# Fitting a nanobody to a four-helix bundle

A helical surface poses a chemical problem: its backbone is largely occupied with its own hydrogen bonds, so a binder must work mostly with protruding side chains and exposed helix ends. Here the target is a four-helix bundle protein from the Microgenomates group, possibly a single domain of it. The site mixes hydrophobic and polar residues, and the binder is a nanobody.

Target sequence: MEFSKEIIRLCKILPKSIITIPLIGQLIRSGTAIGANYIEANDSLGKKDFIHRIKIARKEAKETMYWLKLINEADNKFKEQIEILLKECTELKNILSAIIKNSI

Starting nanobody: EVQLQASGGGFVQPGGSLRLSCAASGSILSLGSVGWFRQAPGKEREFVSAIDLLFTGKSYYADSVKGRFTISRDNSKNTVYLQMNSLRAEDTATYYCAPVYNGRGEVFYDYWGQGTQVTVSS

Predicted complex (target, then binder):
């Protein structure tokens, strides 16, 4: 929940231009999808379904890292905030990988 | 491989309080969610409470313990706690903690380790 809120907060303060608007849209979609897929995993009907949903959440975390890097290239005015979120997203990806390992 | 150890049980009078600990051998975040269960002699193990450790922080409680028990965590100590207040004789049981994959308290594995005994008696 906290990570998705931080993504939304960042997107609210980012400058909106012909270049950044599409990147912000992608960042919002992928960044909020991490938590959404994790919530779906917690509502899973079995172990296999849980692992599948966690793998999807991890995929969205990897994609979110990519969009954060592209936004940082497009506008470096918020570099510090973006790098904090990039680090947190990388940690989320690593935690999701550990959950998958512990579930197999 | 993260292992969970329940502790903190004991003897307490009705109306008393007790706090159980579920300590992990590694990061509790890698478990996703942790649940508490209890089993009285001659009865089936029942779900008590669970907490999501990673995203929602949402806590779940069995109807029999709502308002009396509180589940919490300390990520820096890799420990989940169960604060049990207003204890009753029917809370007497061996308490176990285990990783769960949903808020209904369904577990990944059918191994429980040693529990911690809670006895509520006059």
């Amino acid at each position: 929940m906290e990570f998705s809120k931080e993504i939304i907060r960042l997107c609210k303060i980012l400058p909106k231009s012909i270049i950044t608007i599409p990147l912000i849209g992608q960042l919002i979609r992928s960044g909020t999808a991490i938590g959404a897929n994790y919530i779906e995993a917690n509502d899973s009907l079995g172990k296999k379904d849980f692992i599948h949903r966690i793998k999807i959440a991890r995929k969205e975390a990897k994609e979110t890292m990519y969009w954060l890097k592209l936004i940082n290239e497009a506008d470096n005015k918020f570099k510090e905030q973006i790098e904090i979120l990039l680090k947190e997203c990388t940690e989320l990806k690593n935690i999701l990988s550990a959950i998958i390992k512990n579930s197999i | 491989e993260v292992q969970l150890q329940a502790s903190g049980g004991g003897f307490v009078q009705p109306g008393g309080s007790l706090r159980l600990s579920c300590a992990a051998s590694g990061s509790i975040l890698s478990l996703g969610s942790v649940g508490w269960f209890r089993q009285a002699p001659g009865k089936e193990r029942e779900f008590v409470s669970a907490i999501d450790l990673l995203f929602t922080g949402k806590s779940y409680y069995a109807d029999s313990v709502k308002g009396r028990f509180t589940i919490s965590r300390d990520n820096s100590k890799n420990t989940v706690y169960l604060q049990m207040n207003s204890l009753r004789a029917e809370d007497t049981a061996t308490y176990y903690c285990a990783p769960v994959y949903n808020g209904r308290g369904e577990v990944f594995y059918d191994y429980w380790g040693q529990g911690t005994q809670v006895t509520v008696s006059s």

All structures and effects are computed from structure predictions, not measured. Numbering runs sequentially along each chain, without an antibody scheme.

Initially, the binder's CDR1 loop lies against target Y38, I95, A98 and N102. CDR2 covers the patch around target Y38, and CDR3 reaches the stretch from N42 to F50 and the target's C-terminal end. Each candidate is built from and compared with the reference, the best design so far.

## G32->S

Per the model, G32->S in CDR1 moves binding downward. Binder G32 hydrogen-bonds to target Y38 through its backbone, whereas the serine candidate cannot be placed reliably. This close approach may leave no room for a side chain.

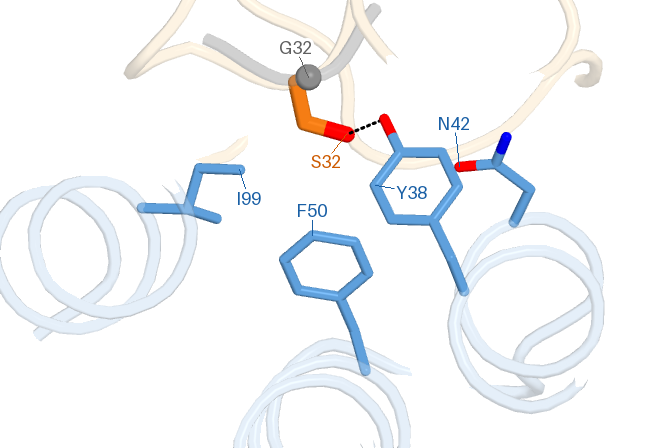
G32->S near target Y38, N42, F50 and I99, with the old side chain gray, the new one orange and target residues blue. Only one of the repeated predictions is pictured each time, with dashes for its possible hydrogen bonds; the description keeps to bonds found in a majority of the models.

## Y109->R

The Y109->R variant, altered in CDR3, looks in the model like neither a better nor a worse binder. Arginine keeps tyrosine's hydrogen bond to the target N102 backbone and also reaches that of I104. Binder Y101 gains a bond to the target K47 backbone, but binder R104 loses its salt bridge to target D43. These changes may cancel, and the reference stands.

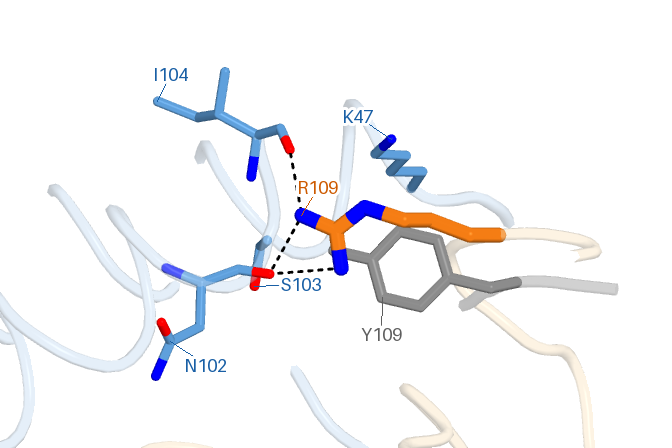
Y109->R near target K47, N102, S103 and I104.

## F55->N and G103->P

The model estimates that F55->N in CDR2 with G103->P in CDR3 diminishes binding. Binder F55 rests against target I34, G35, Y38 and L92 and makes a backbone hydrogen bond with M1, while binder G103 only grazes target N42. No dependable pose emerges. Either a polar group on this hydrophobic patch or a stiffened CDR3 could be responsible.

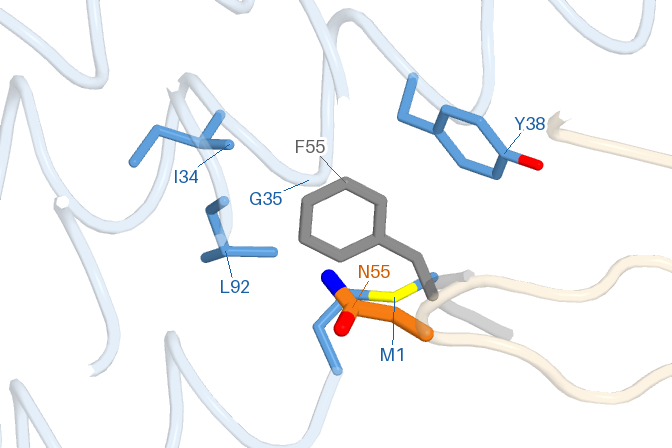
F55->N near target M1, I34, G35, Y38 and L92.

## G32->L and Y101->Q

With G32->L and Y101->Q, the binder is predicted to associate less readily, and its placement becomes uncertain. Leucine adds bulk where the binder backbone meets target Y38, and glutamine removes the CDR3 ring lying against target G46 and F50. Crowding at 32 would agree with the serine result, although the swaps cannot be separated.

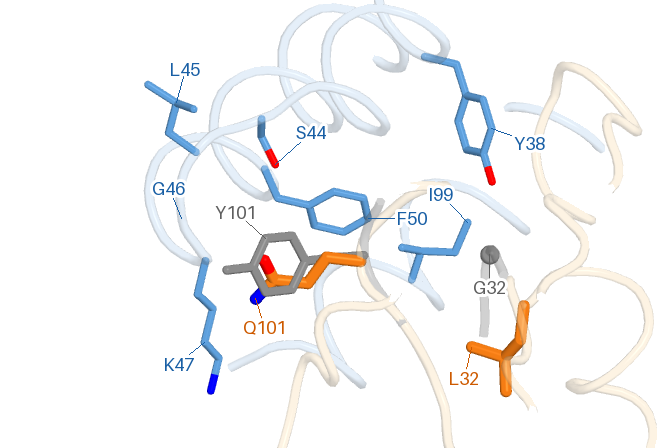
G32->L and Y101->Q laid onto the reference pose, near target Y38, G46, K47 and F50.

## S30->M and D52->L

The predicted effect of S30->M in CDR1 with D52->L in CDR2 is neutral. Methionine gives up serine's side-chain hydrogen bond to target N102, keeps the backbone bond and the A98 contact, and reaches I95. Leucine replaces aspartate's hydrogen bonds to target Y38 and N42 with nonpolar contact. Binder S33 now bonds to target N42, while the salt bridge to D43 disappears. Packing may offset the lost polar contacts, and the reference is unchanged.

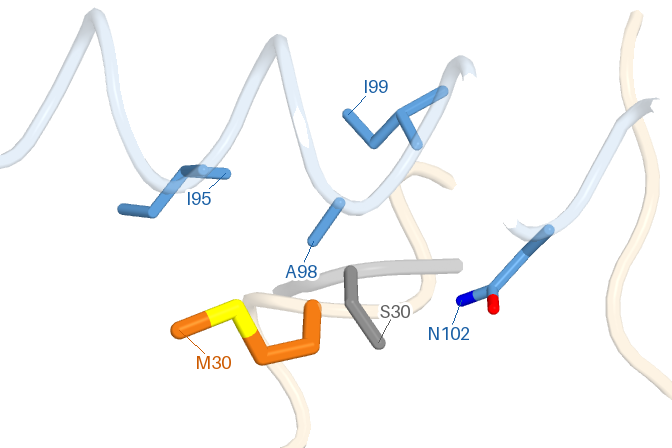
S30->M near target I95, A98, I99 and N102.

## L29->S and V100->T

If the binder takes on L29->S and V100->T, its engagement is expected to be impaired, and the model finds no convincing pose. Binder L29 in CDR1 covers target I95, a job that suits serine poorly. V100 in CDR3 has no consistent target contact but may support the loop, so either swap could matter.

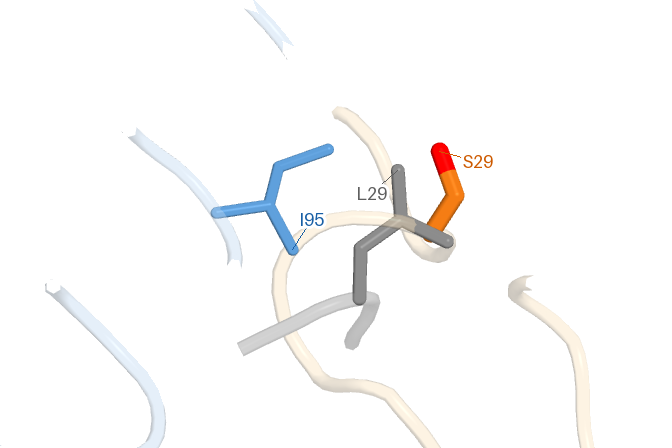
L29->S near target I95.

## D52->E and Y109->R

Per the model, D52->E with Y109->R moves binding upward. Glutamate still hydrogen-bonds to and lies against target Y38, but lets go of N42. Arginine again bonds to the backbone of target N102 and I104. Since Y109->R alone is neutral, the gain probably comes from the longer acid or from the combination, though the contacts do not show how. This candidate becomes the reference.

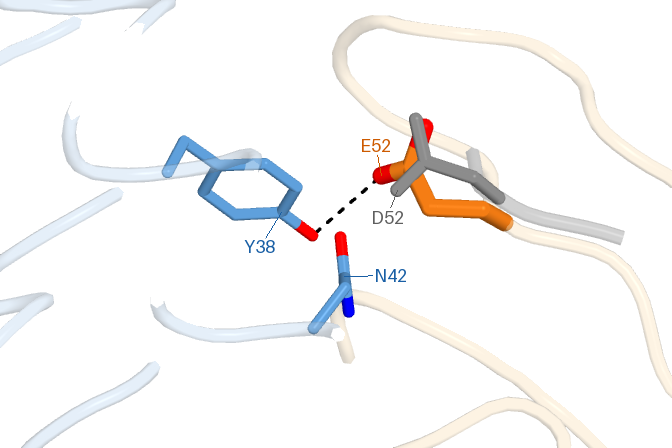
D52->E near target Y38 and N42.

## L54->I and N102->R

The variant with L54->I in CDR2 and N102->R in CDR3 looks like a worse binder in the model. Isoleucine keeps leucine's contacts with target Y38 and I95. Arginine turns a glancing contact with target S44 into packing and a backbone hydrogen bond. However, binder G32 loses its bond to target Y38, binder R104 its bond to S44, and binder T56 its contact with I39. The local gain seems to cost the wider fit.

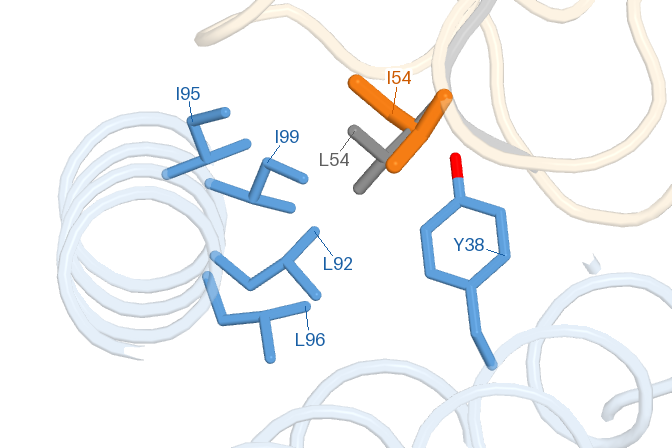
L54->I near target Y38, L92, I95, L96 and I99.

## Y101->M

The model estimates that Y101->M boosts binding. Tyrosine lies against target G46, K47 and F50 and bonds to the K47 backbone. Methionine keeps the K47 and F50 packing, and its own backbone now hydrogen-bonds to target N42. A flexible hydrophobic chain may let CDR3 settle more closely. The swap is carried forward.

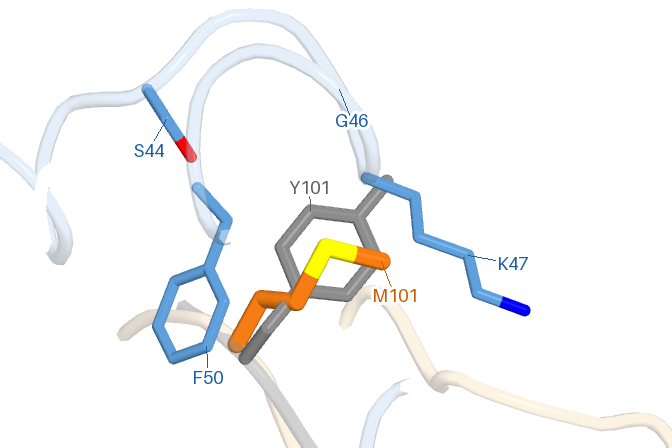
Y101->M near target S44, G46, K47 and F50.

## F108->Y and R109->D

With F108->Y and R109->D in CDR3, the binder is predicted to associate far less readily, with no trustworthy pose. Binder F108 sits against target F50 and S103, and R109 bonds to the target N102 backbone. Tyrosine brings a hydroxyl near a hydrophobic surface, and aspartate cannot donate hydrogen bonds as arginine does. Both may contribute.

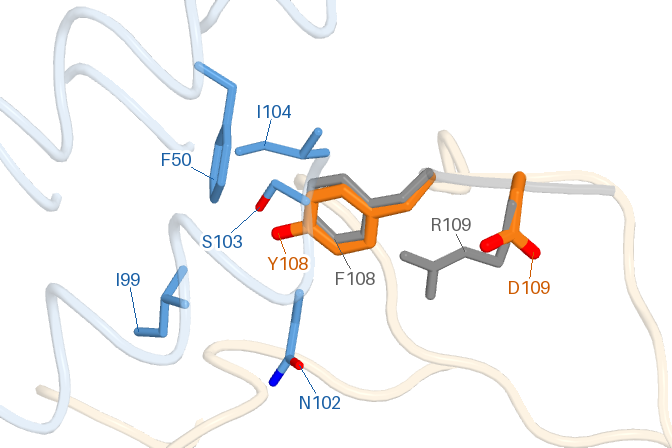
F108->Y and R109->D laid onto the reference pose, near target F50, N102, S103 and I104.

## S30->E and F55->M

The predicted effect of S30->E with F55->M is favorable. Glutamate retains the backbone bond to target N102 and adds packing against A98. Methionine covers target G35, Y38 and L92 as phenylalanine does, but misses I34, and binder T56 leaves target I39. These contacts do not clearly explain the gain or assign it to either swap. Both enter the reference.

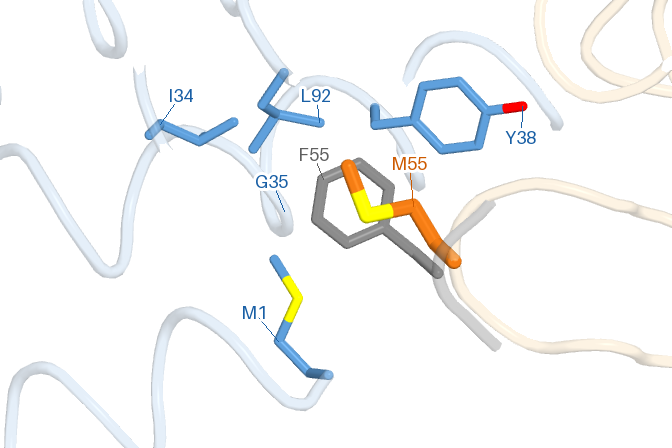
F55->M near target M1, I34, G35, Y38 and L92.

## L54->W and E106->T

If the binder takes on L54->W and E106->T, its engagement is expected to be severely impaired, and the model cannot settle on a pose. Binder L54 fits among target Y38, L92 and I95, where tryptophan may be too large. E106 in CDR3 only brushes target S44, but a β-branched threonine could reshape the loop.

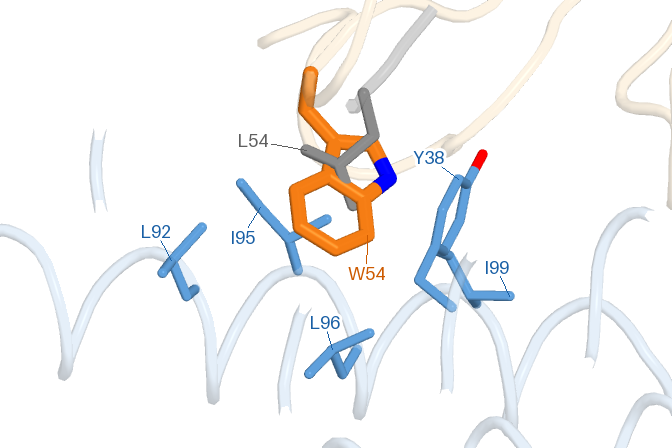
L54->W near target Y38, L92, I95, L96 and I99.

## F108->R

Per the model, F108->R moves binding downward. Arginine preserves both the packing against target F50 and S103 and the backbone bond to K47. Yet binder E30 and M101 lose their backbone bonds to target N102 and N42, respectively. A charged, flexible chain may seat the binder less precisely than a nonpolar ring.

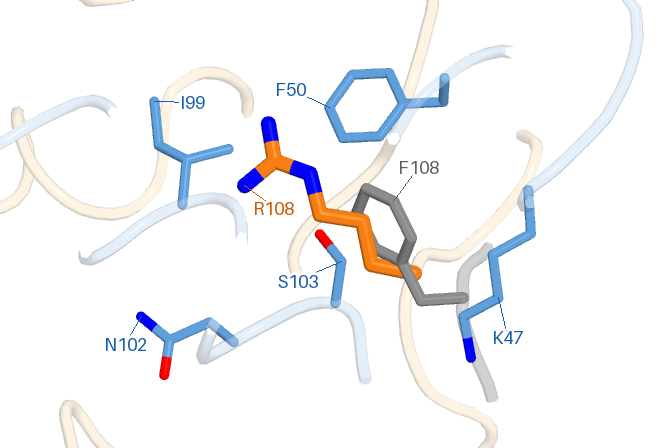
F108->R near target K47, F50, I99, N102 and S103.

## M101->V and R109->F

The variant with M101->V and R109->F looks like a worse binder in the model. Valine still touches target K47 and F50, but loses G46 and the backbone bond to N42. Phenylalanine lies against target S103 and I104 but cannot make arginine's hydrogen bonds. Binder F108 gains contact with target K47, while binder N102 leaves target N42. The added packing apparently fails to repay these losses.

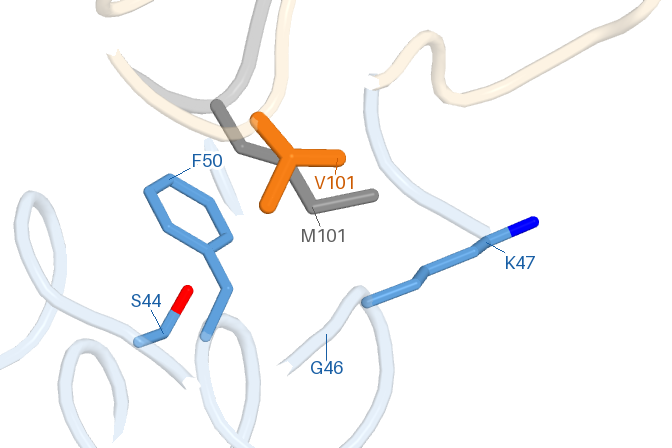
M101->V near target S44, G46, K47 and F50.

## L29->I and L54->V

The model estimates that L29->I with L54->V leaves binding about the same. Isoleucine still covers target I95, and valine keeps target Y38 and I95 while losing L92. Both positions seem to tolerate modest aliphatic changes. The reference keeps its leucines.

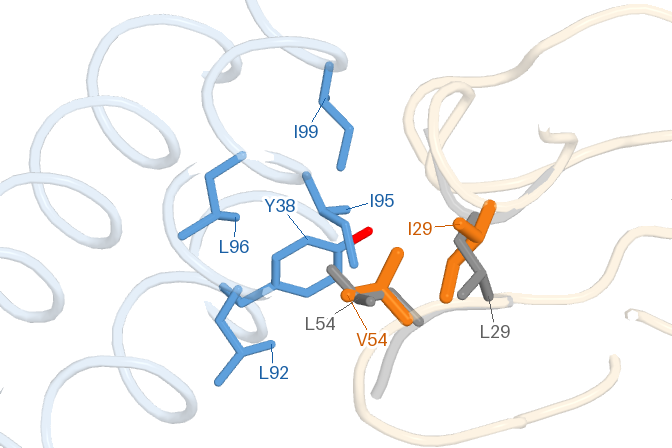
L29->I and L54->V near target Y38, L92, I95, L96 and I99.

## F108->Y

With F108->Y alone, the binder is predicted to associate less readily. Tyrosine keeps phenylalanine's contacts and also touches target N102. However, binder R109 loses its bonds to the backbone of target N102 and I104, and binder N102 leaves target N42. Accommodating the hydroxyl may displace neighboring residues. The larger drop with the earlier pair suggests that R109->D adds its own cost, although that reference differs.

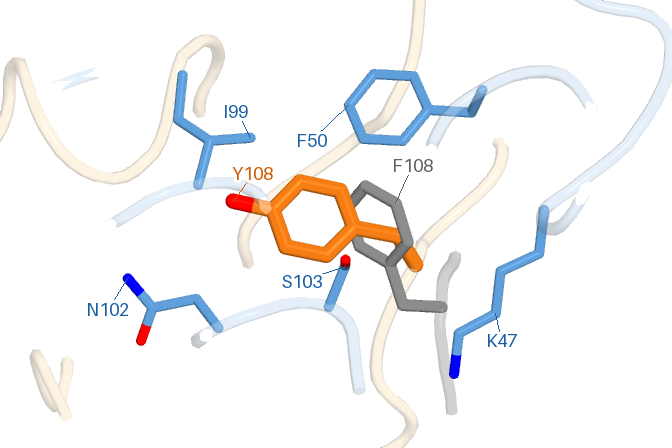
F108->Y near target K47, F50, I99, N102 and S103.

## E106->P

The predicted effect of E106->P is strongly detrimental. The faint contact with target S44 fades, but the larger changes lie elsewhere: binder M101 loses its bond to target N42 and its packing against K47, and binder M55 leaves target L92. Proline restricts the backbone, so it probably distorts CDR3 and shifts the whole binder.

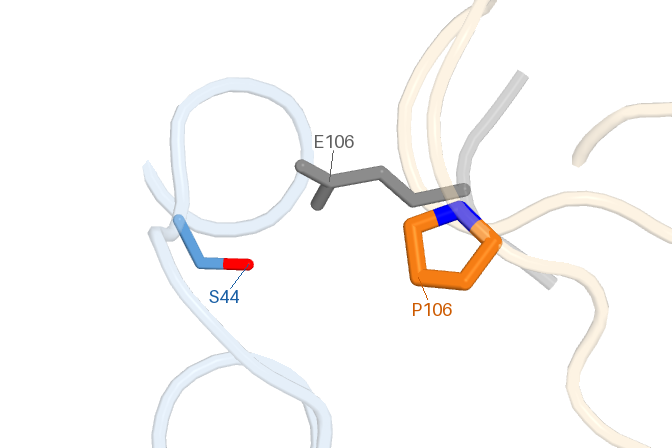
E106->P near target S44.

## The resulting design

The best design carries S30->E, D52->E, F55->M, Y101->M and Y109->R. It is predicted to bind far better than the starting nanobody, with a confidently modelled interface.

Final sequence: EVQLQASGGGFVQPGGSLRLSCAASGSILELGSVGWFRQAPGKEREFVSAIELLMTGKSYYADSVKGRFTISRDNSKNTVYLQMNSLRAEDTATYYCAPVMNGRGEVFRDYWGQGTQVTVSS

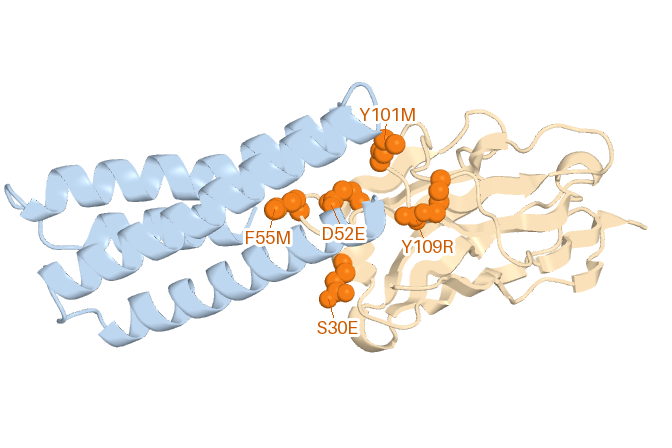
The final complex, with the target pale blue, the binder pale orange and side chains that differ from the start as orange spheres.

## What the target wants

Around target Y38, L92 and I95, the predictions favor medium-sized aliphatic side chains at binder 29 and 54, and methionine at 55. They also favor glycine at 32 and glutamate at 52, both hydrogen-bonding to Y38. Binder 30 accepts several side chains while its backbone bonds to target N102, with glutamate in the best design.

Around target K47 and F50, they favor methionine at binder 101 and phenylalanine at 108. Binder 109 appears to suit a long hydrogen-bond donor that reaches the target's C-terminal backbone, while binder R104 bonds to the backbone of target S44.

The predictions disfavor serine at 32, arginine or tyrosine at 108, and proline at 106. On weaker evidence from paired swaps, they also discourage small polar residues at 29 or 55, tryptophan at 54, and aspartate or phenylalanine at 109. A new local contact can coincide with losses elsewhere, so each swap is best judged across the whole interface.